The target is a thioesterase family protein from Clostridiaceae.

Target sequence: MELGMEHTSQFIVEEHHSAEFLGSGDLEVLATPALIAFLEKTCKDSIRPAMEKELTSVGIHIELDHLKASLIGAQIRCTSEVVAQEGKLIRFTVKAESNGSLIAQGKHTRAIVDRERFLAGLNK

Starting nanobody, numbered sequentially along the chain: DVQLVESGGGLVQPGGSLRLSCAYSGSIDDDWDMDWYRQAPGKERELVAGIPRGSKTYADSTNYADSVKGRFTISRDSAKNTVYLQMNSLKPEDTAVYYCNADRMTGLRFDMYWGQGTQVTVSS

All structures and binding effects described here are computational predictions, with no experimental measurements behind them.

## Mutant 1: position 35

The first substitution is D to E at position 35, in CDR1 of the nanobody, where the aspartate forms a salt bridge with K88 in a loop of the target. Predicted binding is improved, and this mutant becomes the baseline.

E35 keeps the salt bridge, and elsewhere the binder's M105 gains packing against target V113. Glutamate carries the same charge on a longer side chain, which may let it reach the lysine while the rest of the binder settles more comfortably.

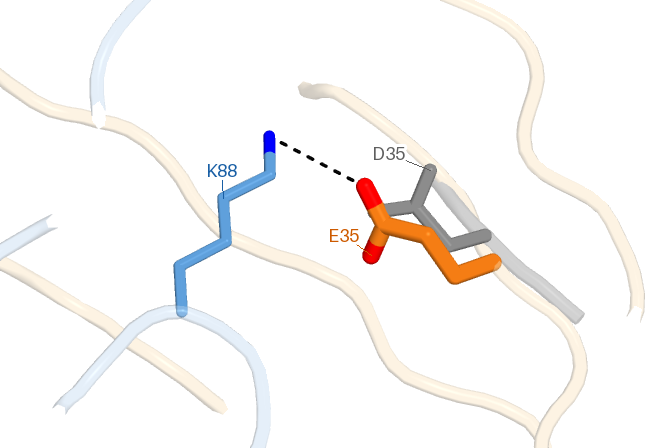
D to E at position 35 beside target K88, with the old side chain in gray, the new one in orange and the target in blue. Each close-up shows one of several predicted models, with close polar atoms joined by dashes; only those that persist from model to model count as bonds in the text.

## Mutant 2: position 108

L108, in CDR3, packs against V58 on a target strand and F118 on a target helix. With L to T at position 108, the modelled interface deteriorates sharply, and leucine stays.

The mutant cannot be placed on the target with any confidence. Threonine is shorter and more polar than leucine, so it probably covers this hydrophobic patch poorly.

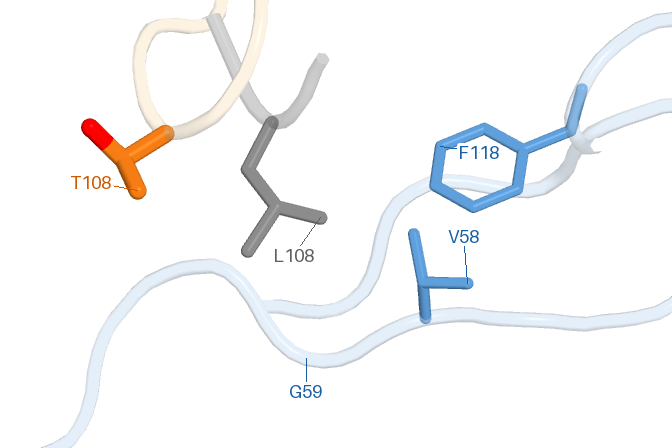
L to T at position 108, shown with target V58, G59 and F118.

## Mutant 3: position 107

Next comes G to K at position 107, where the CDR3 glycine only grazes target F118 and L122. This mutant is predicted to bind far more weakly and is set aside.

No reliable binding arrangement emerges. Glycine fits tight spaces and allows backbone angles that other residues resist, and either property could matter here despite its faint contacts.

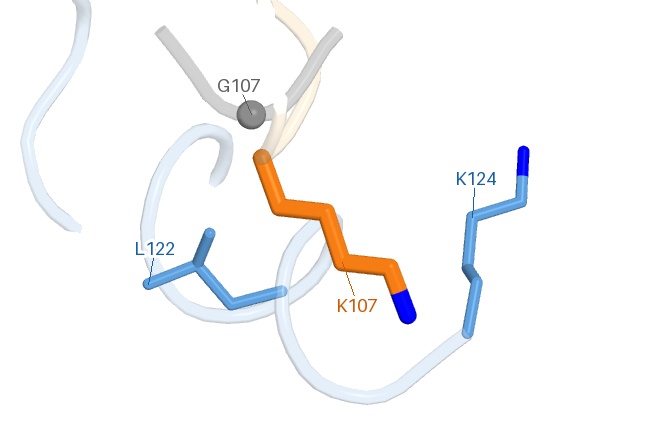
G to K at position 107, with target L122 and K124.

## Mutant 4: position 52

In CDR2, P52 makes only glancing contact with R117 on the target helix. Changing P to T at position 52 reduces predicted binding, so the baseline keeps its proline.

T52 packs against R117, and this added contact does not explain the decline. One possibility is that the rigid proline ring helps hold CDR2 in a useful shape.

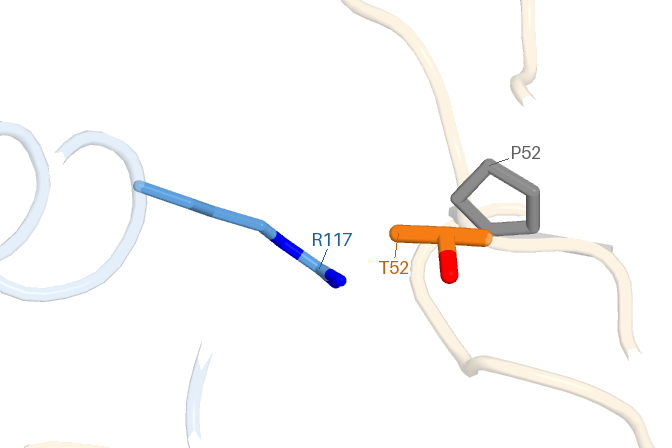
P to T at position 52, next to target R117.

## Mutant 5: position 33

The binder's D33, in CDR1, forms salt bridges with target K88 and R117. The substitution is D to A at position 33. Predicted binding is greatly reduced, and the mutant is discarded.

Its position on the target becomes uncertain. Alanine has no charge to offer either basic residue, which suggests that the aspartate is an anchor linking the nanobody to both the target loop and the helix.

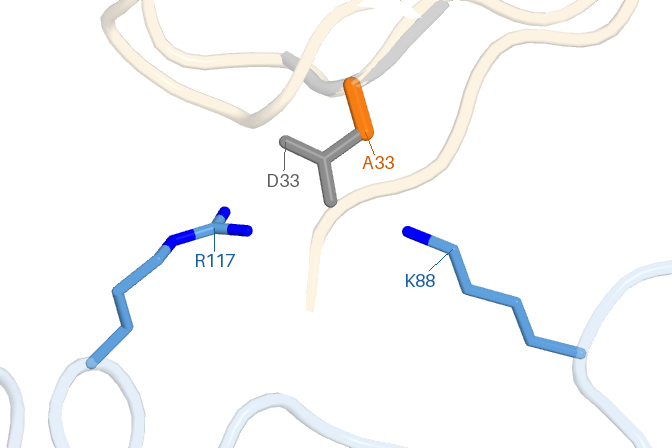
D to A at position 33, laid onto the baseline's pose, with target K88 and R117.

## Mutant 6: position 110

This mutant changes F to W at position 110, a CDR3 site that rests against target K88 and L89. The modelled interface deteriorates severely, and phenylalanine is retained.

There is no dependable pose from which to read new contacts. Both residues are aromatic, but the larger ring system of tryptophan may not fit the space that phenylalanine occupies.

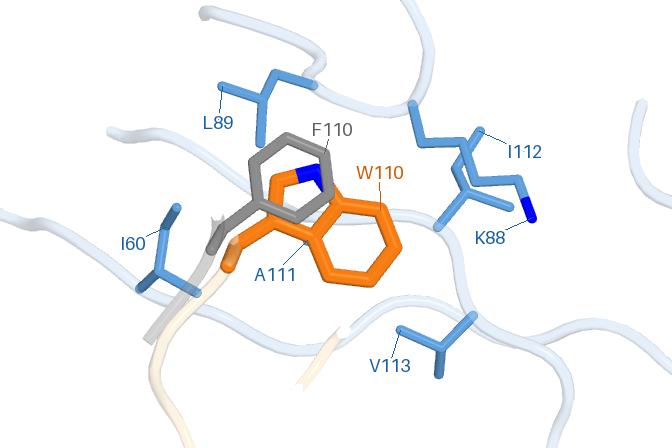
F to W at position 110, among target I60, K88, L89, A111, I112 and V113.

## Mutant 7: position 105

M105, also in CDR3, lies against target V113 and F118 in the baseline. With M to F at position 105, the nanobody is predicted to bind more weakly, and the substitution is not kept.

F105 touches a broader surface made up of target V58, I60, A111, V113 and F118. Its neighbours in the binder shift, however: L108 loses V58, and F110 loses K88 while gaining I60. The rigid ring seems to gain its contacts at their expense, whereas flexible methionine can fit around them.

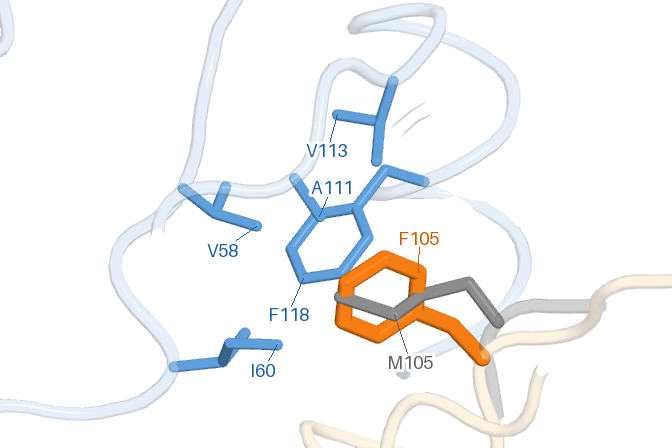
M to F at position 105, with target V58, I60, A111, V113 and F118.

## Mutant 8: position 108

Here the leucine that packs against target V58 and F118 is changed from L to W at position 108. Predicted binding is essentially unchanged, and the baseline stands.

W108 contacts the same target residues. There appears to be room for a large aromatic side chain at this site, although extra bulk alone brings no evident benefit.

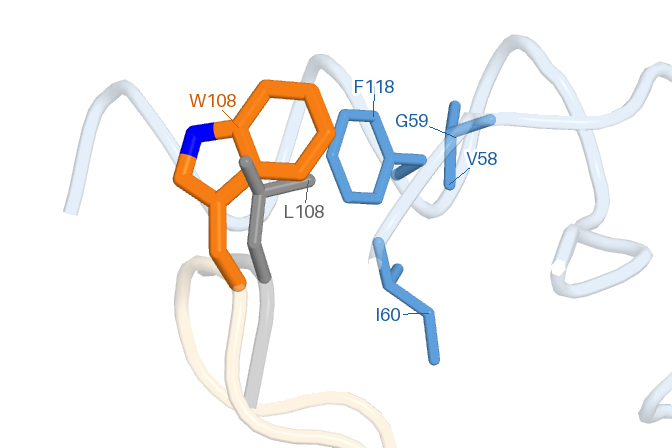
L to W at position 108, shown with target V58, G59, I60 and F118.

## Mutant 9: position 108

L to I at position 108 replaces the same leucine, which lies on target V58 and F118, with its isomer. Predicted binding is reduced, so leucine remains.

I108 loses the packing against both residues and only brushes target I60. Isoleucine is just as hydrophobic, but it branches closer to the backbone, so shape and reach probably matter as well.

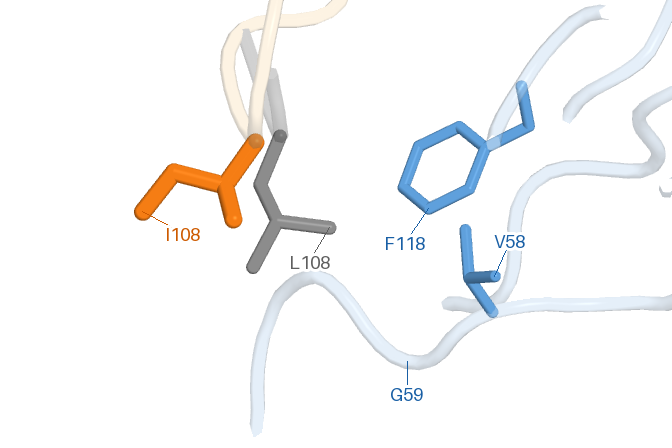
L to I at position 108, alongside target V58, G59 and F118.

## Mutant 10: position 33

The aspartate that pairs with target K88 and R117 now changes from D to W at position 33. The result is a mutant predicted to bind much more weakly, and D33 stays.

No trustworthy complex is obtained. Tryptophan can stack against lysine and arginine, but it cannot form a salt bridge. Since a small and a large neutral residue both fare badly, the lost negative charge is the likely common cause.

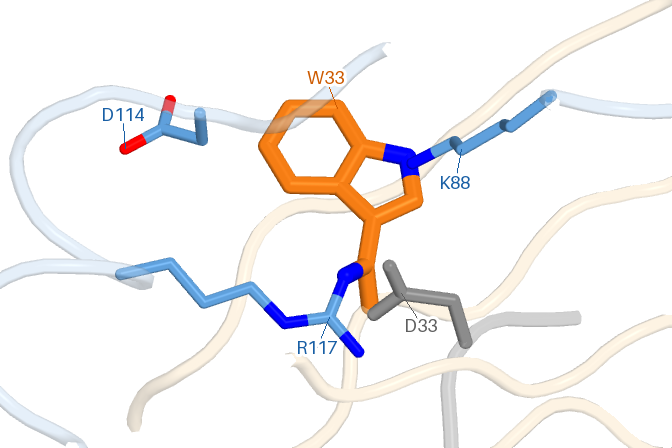
W in place of D at position 33, with target K88, D114 and R117.

## Mutant 11: position 107

G to A at position 107 adds a methyl group where the binder lightly touches target F118 and L122. Predicted binding is drastically reduced, and the glycine is kept.

As with lysine, the nanobody has no well-defined placement. Alanine is small and uncharged, so lysine's length and charge are unlikely to be the whole explanation. This turn of CDR3 may need glycine's backbone freedom, or may have no room for any side chain.

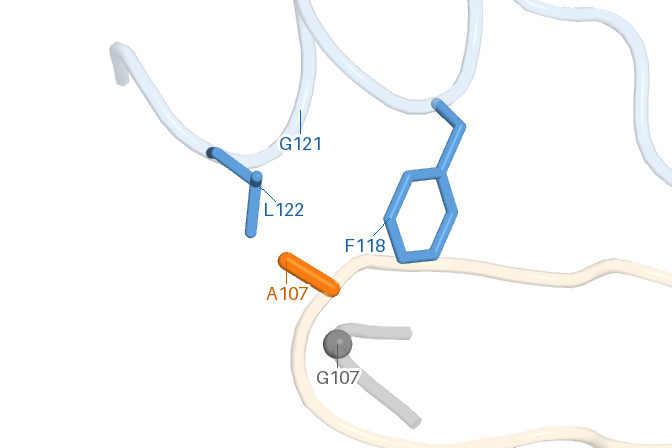
G to A at position 107, near target F118, G121 and L122.

## Mutant 12: position 108

The next substitution is L to S at position 108, again at the contact with target V58 and F118. The modelled interface deteriorates greatly, leaving the baseline as it is.

The serine mutant yields no convincing pose. It echoes the threonine result and supports the inference that a short polar side chain leaves this patch without the nonpolar cover it needs.

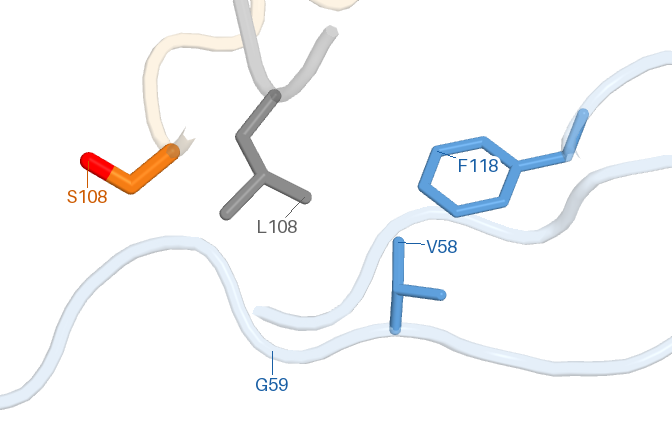
L to S at position 108, with target V58, G59 and F118.

## Mutant 13: position 108

L to Y at position 108 puts a phenol ring where leucine meets target V58 and F118. This mutant is predicted to bind more tightly and becomes the baseline, carrying both E35 and Y108.

Y108 preserves the packing on both residues, while the binder's M105 loses its contact with target V113. The contacts alone do not explain the gain. A flat ring may suit this patch better than leucine does, with tyrosine closer to the ideal size than tryptophan.

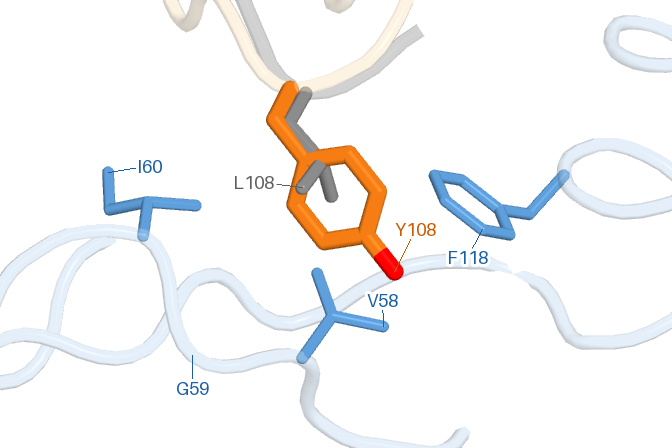
L to Y at position 108, shown with target V58, G59, I60 and F118.

## Mutant 14: position 52

The CDR2 proline that skims target R117 is changed from P to Y at position 52. Predicted binding is reduced, and the substitution is dropped.

Y52 makes only faint contact with target K88 and R117. The binder's R53 gains a hydrogen bond to R117 involving the backbone, but E35 loses its salt bridge with K88. That loss may contribute, and the decline with both threonine and tyrosine fits a structural role for proline.

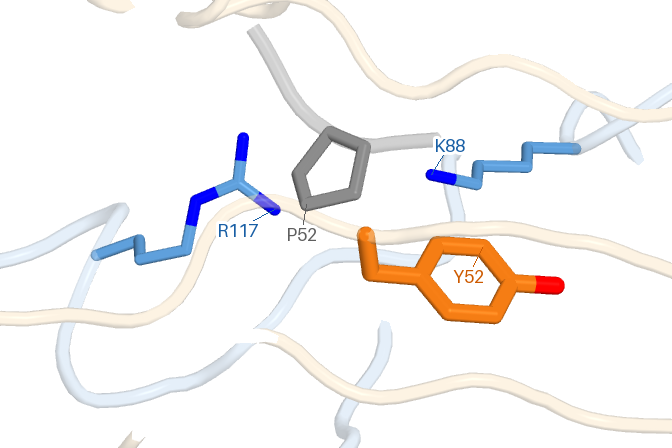
P to Y at position 52, beside target K88 and R117.

## Mutant 15: position 105

In the current baseline, M105 packs against target A111 and F118. With M to E at position 105, the modelled interface deteriorates, so methionine is retained.

E105 forms a salt bridge with target R117, and the binder's R53 now packs against that arginine too, but the hydrophobic packing at position 105 is gone. The new charge pair apparently does not repay that loss. Together with the phenylalanine result, this suggests a preference for a side chain that is both nonpolar and flexible.

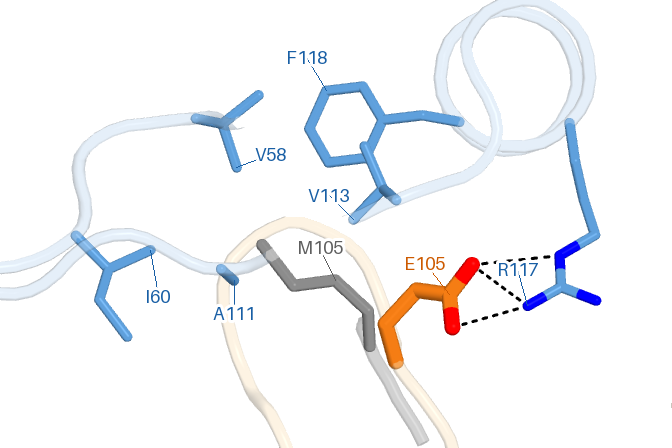
M to E at position 105, with target V58, I60, A111, V113, R117 and F118.

## Mutant 16: position 112

The binder's M112, in CDR3, packs against target E86 and L89. The substitution is M to Q at position 112. Predicted binding is improved, and Q112 joins the baseline.

Glutamine gives up that packing and forms a hydrogen bond to the backbone of E86. It is similar in length to methionine, and its amide probably makes a better partner for the polar backbone of this strand.

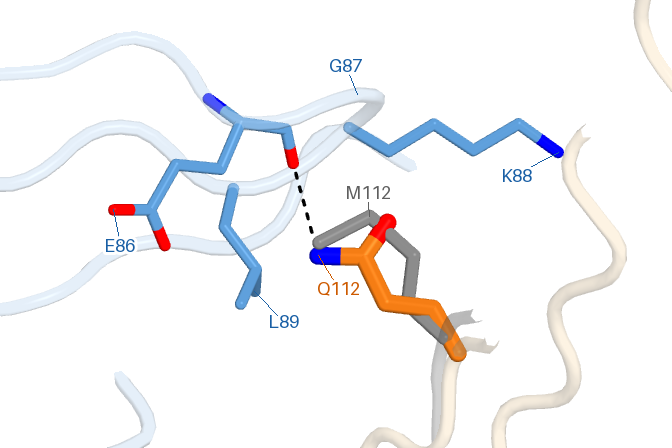
M to Q at position 112, next to target E86, G87, K88 and L89.

## The resulting design and what the target favors

The best design combines D to E at position 35, L to Y at position 108 and M to Q at position 112. It is predicted to bind much more tightly than the starting nanobody, although confidence in its modelled interface is only moderate.

Final sequence: DVQLVESGGGLVQPGGSLRLSCAYSGSIDDDWDMEWYRQAPGKERELVAGIPRGSKTYADSTNYADSVKGRFTISRDSAKNTVYLQMNSLKPEDTAVYYCNADRMTGYRFDQYWGQGTQVTVSS

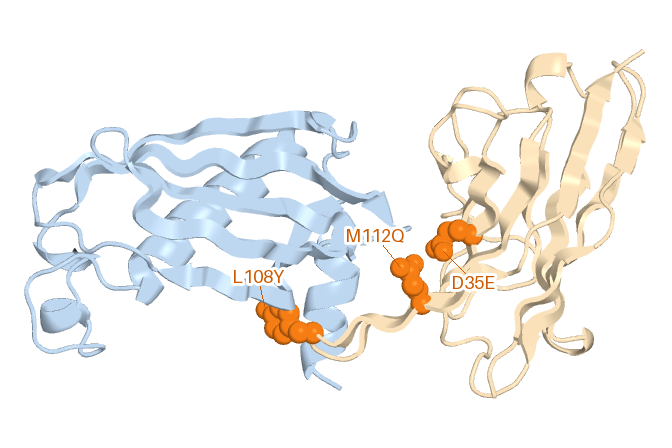
The final complex, with the target in pale blue, the binder in pale orange and the side chains that differ from the start as orange spheres.

The predictions favor acidic residues facing target K88 and R117. The binder's D33 pairs with both, while E35 and D103 also engage K88. Framework residues Y37 and W114 pack against the neighbouring target G87, although they and D103 are never varied here.

On the target's hydrophobic surface, the predictions favor tyrosine at binder position 108, which finally covers V58, I60 and F118. Flexible methionine suits position 105, against A111, and phenylalanine suits position 110, against K88 and L89. At position 112, glutamine supplies a hydrogen bond to the target's E86 backbone. Glycine at 107 and proline at 52 are best kept, probably for the loop shapes they support.

The changes to avoid are removing the charge at 33, placing short polar residues or isoleucine at 108, enlarging 107 or 110, and putting a rigid ring or an acid at 105. An added contact is not enough to improve predicted binding against this target, particularly when it displaces existing packing or a salt bridge.